Our starting design is an antibody Fv, modelled against a bacterial type II toxin-antitoxin system toxin of the PemK/MazF family.

The target sequence: MAVKANPQPGDVILVEFPFSDVEGSKQRPAVVVSASSYPDCENEVIVLMITSQIQRAVCETDCQLWDWREAGLTTPSAVRCRPATIRMERVKSILGRLSEPDWQAVRECLRRAFGI

The starting Fv: VH: QVQLVQSGAEVKKPGASVKVSCKASGYTFTNSIFHWVRQAPGQGLEWMGTIDILYNRINYAQKFQGRVSMTRDTSTSTVYMELSSLRYEDTAVYYCARHSWNYWSKKRTSDDDLQFYWGQGTLVTVSS VL: QSVLTQPASVSGSPGQSITISCTGTSSDVGDGEYISWYQQHPGKAPKLMIYEDSKRASGVSSRFSGSKSGNTASLTISGLQAEDEADYYCFSLTASMRLVFGGGTKLTVL

Numbering runs sequentially along each chain; binder residues carry VH or VL, and the rest are the target's. All structures and binding outcomes here come from computation, and none has been measured.

The Fv sits mainly on CDR-H2. VH T50, D52, R57 and N59 gather around target W66, joined by VL M97. VH L54 lies against E60 and R112, while VH Y55 and R57 reach both the target's backbone and a neighbouring helix. Each new design mutates the best so far, our baseline.

We begin with VH K106V, which is expected to weaken the complex. This CDR-H3 lysine has no stable target contact, yet with valine the Fv cannot be placed reliably. The contacts don't tell us why.

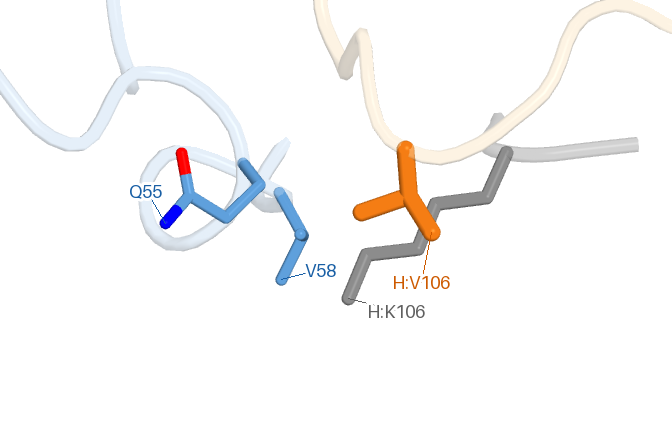
VH K106V near target Q55 and V58, with the old side chain gray, the new one orange and target residues blue. In every panel, a dashed line is a polar contact in that particular model; the text goes by what most predictions agree on, which may be fewer bonds.

Next, VH R57N with VL A95I appears, in the prediction, to impair binding severely. VH R57 forms a salt bridge with D102, hydrogen-bonds to the Q64 backbone and rests against W66, P101 and A105, whereas VL A95 only grazes W66. The variant has no dependable pose. We may suspect the arginine's loss, but this pair cannot separate the mutations.

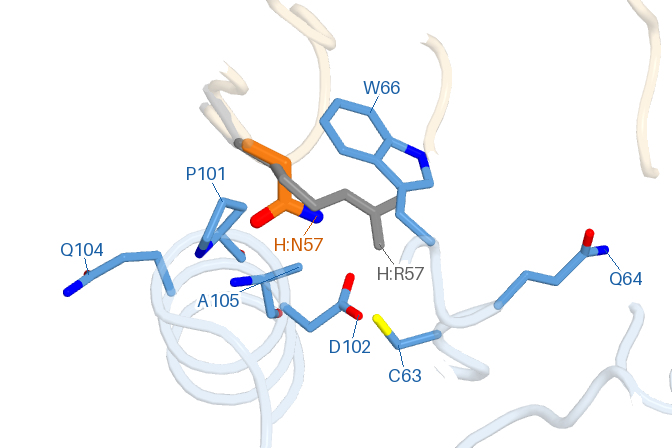
VH R57N, superposed on the earlier pose, with target Q64, W66, P101, D102 and A105.

Now take VH L54V, VH R57G and VL M97V. In terms of predicted binding, they are a long step backward, again with no settled pose. All shorten interface side chains: the leucine against E60 and R112, the arginine reaching D102, and the methionine on W66. Any of them could contribute.

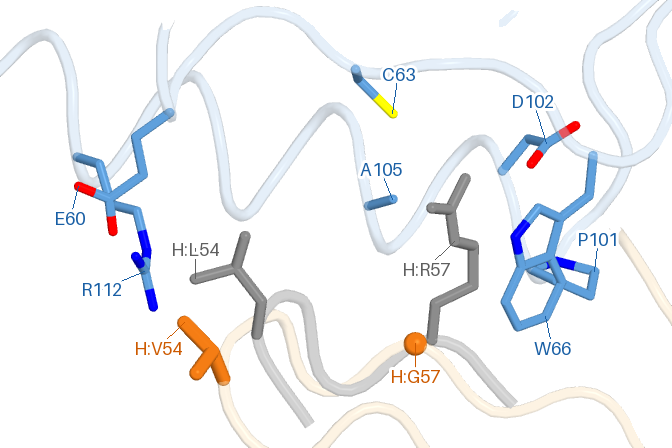
VH R57G and L54V, superposed on the earlier pose, with target E60, W66, D102 and R112.

Due to VH D52G, L54F and K106R, the modelled interaction is badly undermined, and the placement is uncertain. Glycine removes a side chain from W66, phenylalanine brings a rigid ring to the leucine's place beside E60 and R112, and arginine keeps the charge at a position without lasting contact. We cannot apportion the damage.

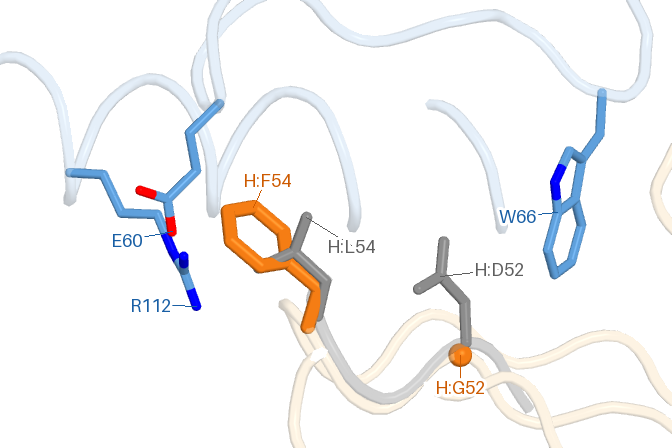
VH L54F and D52G, superposed on the earlier pose, with target E60, W66 and R112.

On its own, VH R57N is expected to lower affinity sharply, so this mutation suffices to lose a reliable pose. Asparagine is short and neutral. Presumably it can neither pair with D102 as arginine does nor lay a long stem across W66 and the helix.

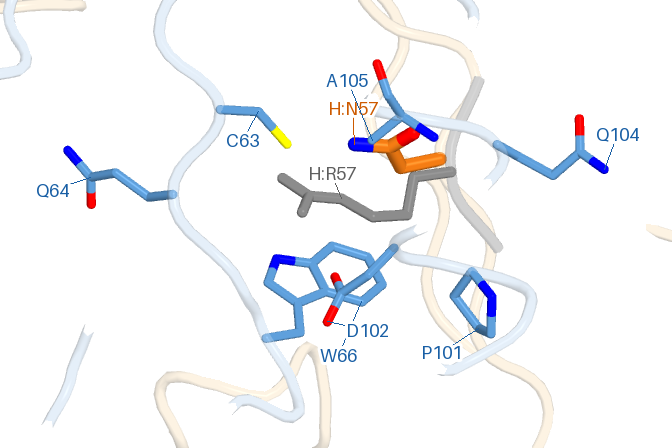
VH R57N, superposed on the earlier pose, among target Q64, W66, P101, D102 and A105.

If the binder takes on VL G32Y, its predicted engagement is greatly enhanced. The CDR-L1 glycine makes no lasting contact, while tyrosine settles against W68 and P76. Aromatic rings pack well on tryptophan and proline, so this probably gives VL a foothold of its own. Elsewhere, VH W101 gains a hydrogen bond to Q64 and VL R98 a salt bridge with D67. This becomes our baseline.

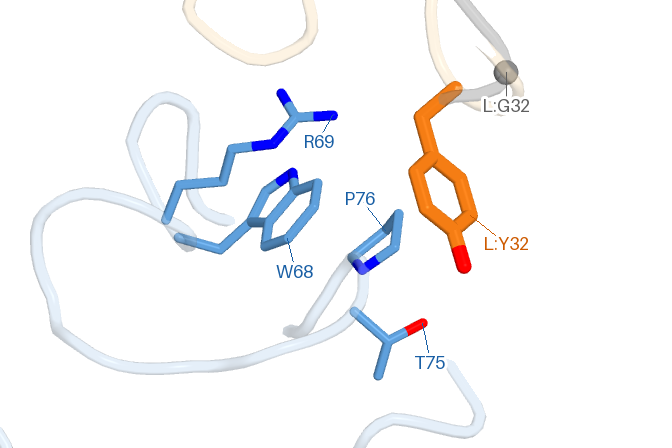
VL G32Y, with the old binder superposed on the new pose, beside target W68, R69, T75 and P76.

Then comes VH T50V, which is expected to leave the complex about as strong. Threonine and valine have similar shapes and both lean on W66, suggesting that the hydroxyl is dispensable. Other contacts rearrange without net benefit, and we keep threonine.

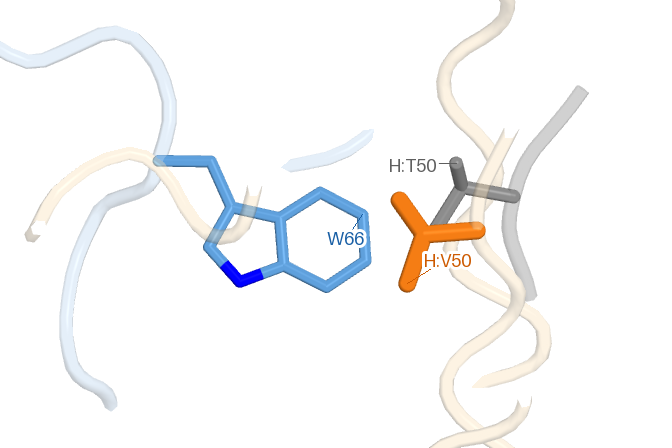
VH T50V beside target W66.

The combination of VH I58V, VH Y103H and VL A95L appears to impair modelled binding. VH 58 skims W66 and P101 either way, but histidine gives up the tyrosine's light touch around V58 and Q64. At VL 95, leucine meets P76 where alanine met W68. VH W104 also leaves V58 and E60 for Q64, so a disturbed CDR-H3 may be part of the cost.

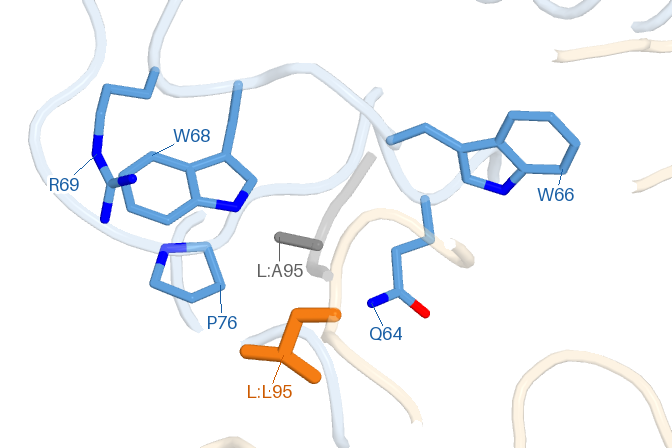
VL A95L with target W66, W68 and P76.

Consider VH Y55F with VL Y32G. For predicted binding, this is a step back from the baseline, and the pose shifts. Phenylalanine still rests on A105, E108 and C109, but without a hydroxyl it loses the hydrogen bonds to the E60 and D62 backbone. Glycine surrenders the packing on W68 and P76. That reversal could explain the decline alone, so the hydroxyl's worth stays open.

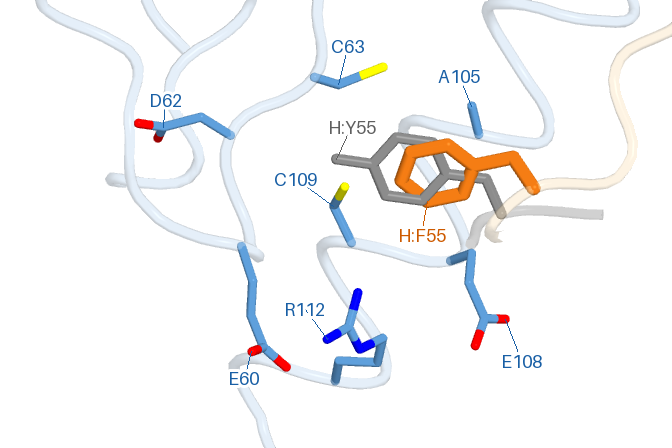
VH Y55F with target E60, D62, A105, E108 and C109.

With VH N102L and W104Y, the computed interaction is reinforced. Leucine loses the asparagine's faint contact with Q64, and tyrosine merely brushes Q55 where tryptophan lay along V58, C59 and E60. The bonds from VH W101 to Q64 and VL R98 to D67 also disappear. These contacts don't explain the gain, but both mutations enter the baseline.

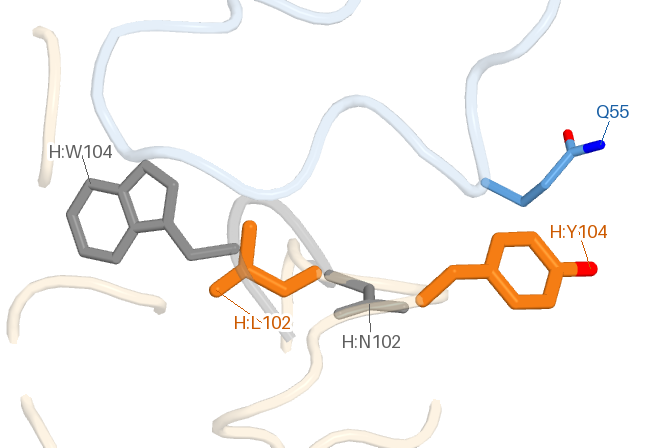
VH W104Y and N102L, with the old binder superposed on the new pose, near target Q55.

Together, VH L54M, VL S27A and VL E33K are expected to lower affinity. Methionine scarcely reaches R112, giving up the leucine's packing and backbone hydrogen bond. Alanine drops a marginal contact with R69. Lysine removes the salt bridge from VL E33 to R69 and brings positive charge to that neighbourhood. Losses at both ends of the interface plausibly add up.

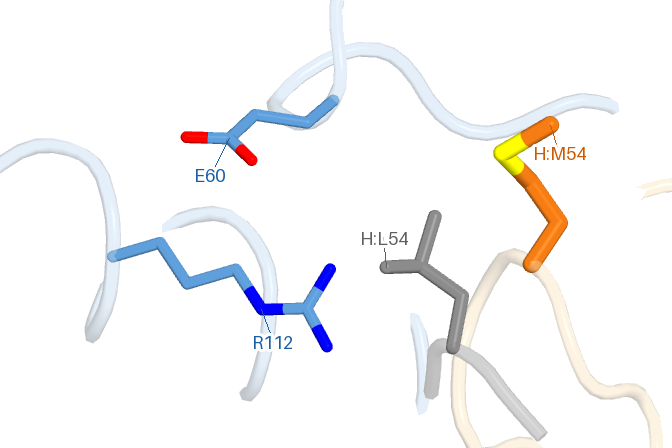
VH L54M with target E60 and R112.

If we introduce VH T50I and Y104L, predicted engagement is impaired. Isoleucine stays on W66, and leucine finds V58 where tyrosine only brushed Q55. But VH L54 loses its hydrogen bond to R112, VL Y32 leaves W68, and VL E33 parts from R69. The local gain seems to be outweighed by a poorer fit elsewhere.

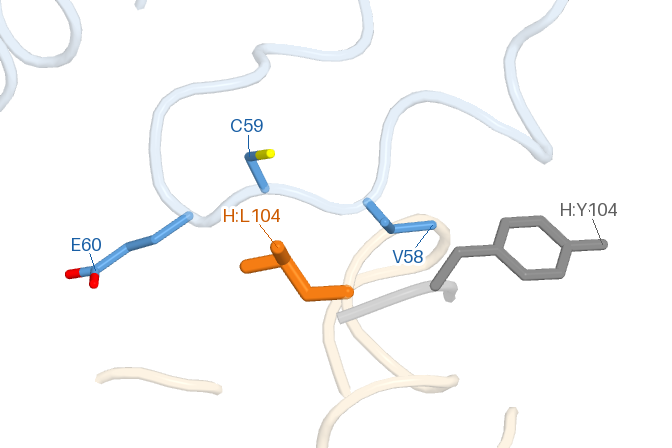
VH Y104L, with the old binder superposed on the new pose, near target V58, C59 and E60.

Now note VH N31K, D52E and S105A, which are expected to strengthen the complex. In CDR-H1, lysine reaches E60 where asparagine had no regular partner, and its charge should suit that acidic spot. Glutamate keeps the aspartate's contact with W66. Alanine exchanges a glancing touch on V58 for others on I54, Q55 and Q64, and VH Y104 gains a hydrogen bond to W68. We carry all three forward without knowing which matters most.

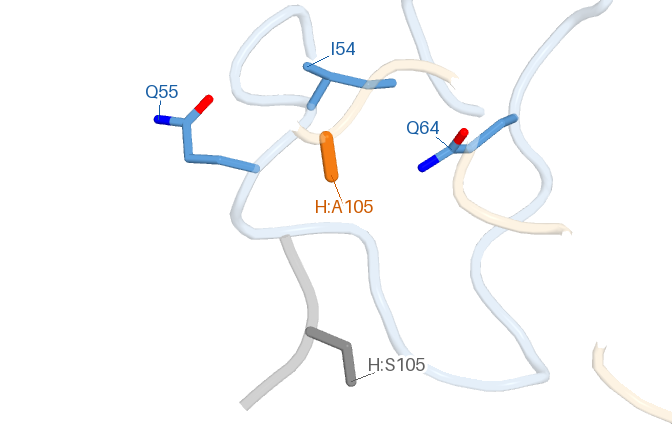
VH S105A, with the old binder superposed on the new pose, near target I54, Q55 and Q64.

Adding VH L54R, VH N56E and VL S27D appears to impair predicted binding. The arginine pairs with E60, but it sits close to the likewise positive R112 and loses the leucine's backbone hydrogen bond. VH 56 stays out of contact. The aspartate forms a salt bridge with R69, while VH Y104 loses its bond to W68 and VL Y32 its packing there. The new charge pairs apparently cannot compensate.

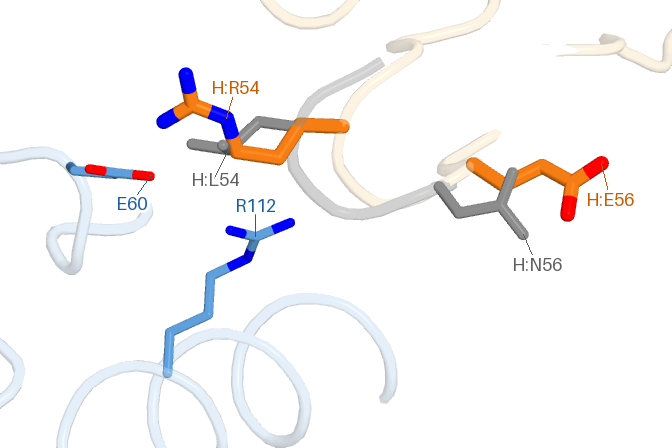
VH L54R and N56E with target E60 and R112.

Take VH I33P with Y103F. In terms of modelled binding, this is a large step backward. The original residues only graze W66 and Q64, respectively, and their replacements make no stable contact. Yet VH W101 also comes off C59 and E60, and VH L102 off V58. Perhaps proline's constrained backbone or the missing hydroxyl disturbs the support for CDR-H3.

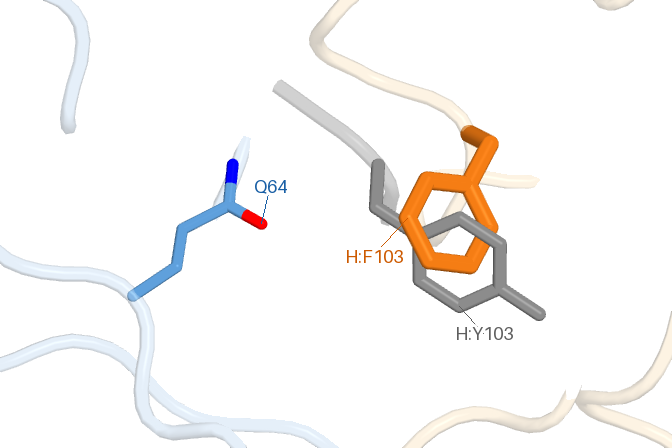
VH Y103F near target Q64.

Due to VL S27E and M97V, the predicted interaction is undermined. Glutamate turns a slight contact with R69 into a salt bridge, and valine remains on W66, though with a shorter side chain than methionine. Meanwhile, VL S96 trades its hydrogen bonds to D67 for bonding to the W66 backbone, and VH Y104 loses its bond to W68. Those changes may outweigh the added charge pairing.

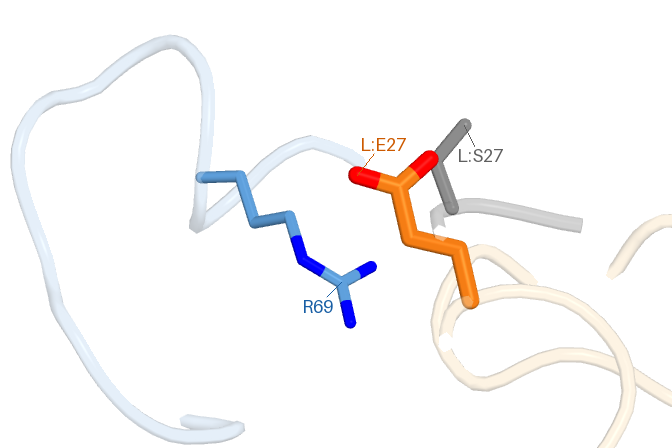
VL S27E with target R69.

Our best design therefore combines VL G32Y with VH N31K, D52E, N102L, W104Y and S105A. Its interface is confidently modelled, and it is predicted to bind far better than the start.

Its sequence: VH: QVQLVQSGAEVKKPGASVKVSCKASGYTFTKSIFHWVRQAPGQGLEWMGTIEILYNRINYAQKFQGRVSMTRDTSTSTVYMELSSLRYEDTAVYYCARHSWLYYAKKRTSDDDLQFYWGQGTLVTVSS VL: QSVLTQPASVSGSPGQSITISCTGTSSDVGDYEYISWYQQHPGKAPKLMIYEDSKRASGVSSRFSGSKSGNTASLTISGLQAEDEADYYCFSLTASMRLVFGGGTKLTVL

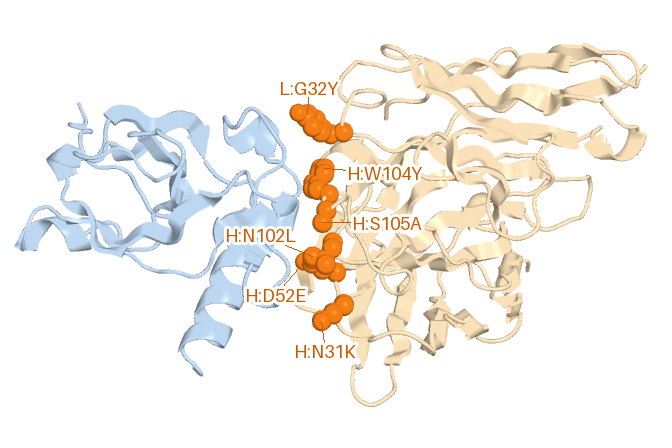
The final complex, with the target pale blue, the binder pale orange and side chains that differ from the start as orange spheres.

So what does this target want? The predictions favor a long, positive side chain at VH 57, spanning W66 and reaching D102, and an aromatic ring at VL 32 against W68 and P76. Single mutations support both positions. Around W66, they favor keeping the packing from VH T50, VH E52 and VL M97, with valine tolerated at VH 50.

The remaining preferences rest on contacts and combined mutations. They point to leucine at VH 54, tyrosine at VH 55 for the backbone and helix, lysine at VH 31 beside E60, an acid at VL 33 for R69, and serine at VL 96 for D67. In the final CDR-H3, VH W101 and L102 cover the loop around V58, while VH Y104 packs against I54, W68 and P76.

The predictions argue against shortening VH R57, crowding R112 with positive charge, or counting on an extra salt bridge to R69. They also urge care with VH I33, Y103 and K106, where designs suffered although these residues make little or no direct contact.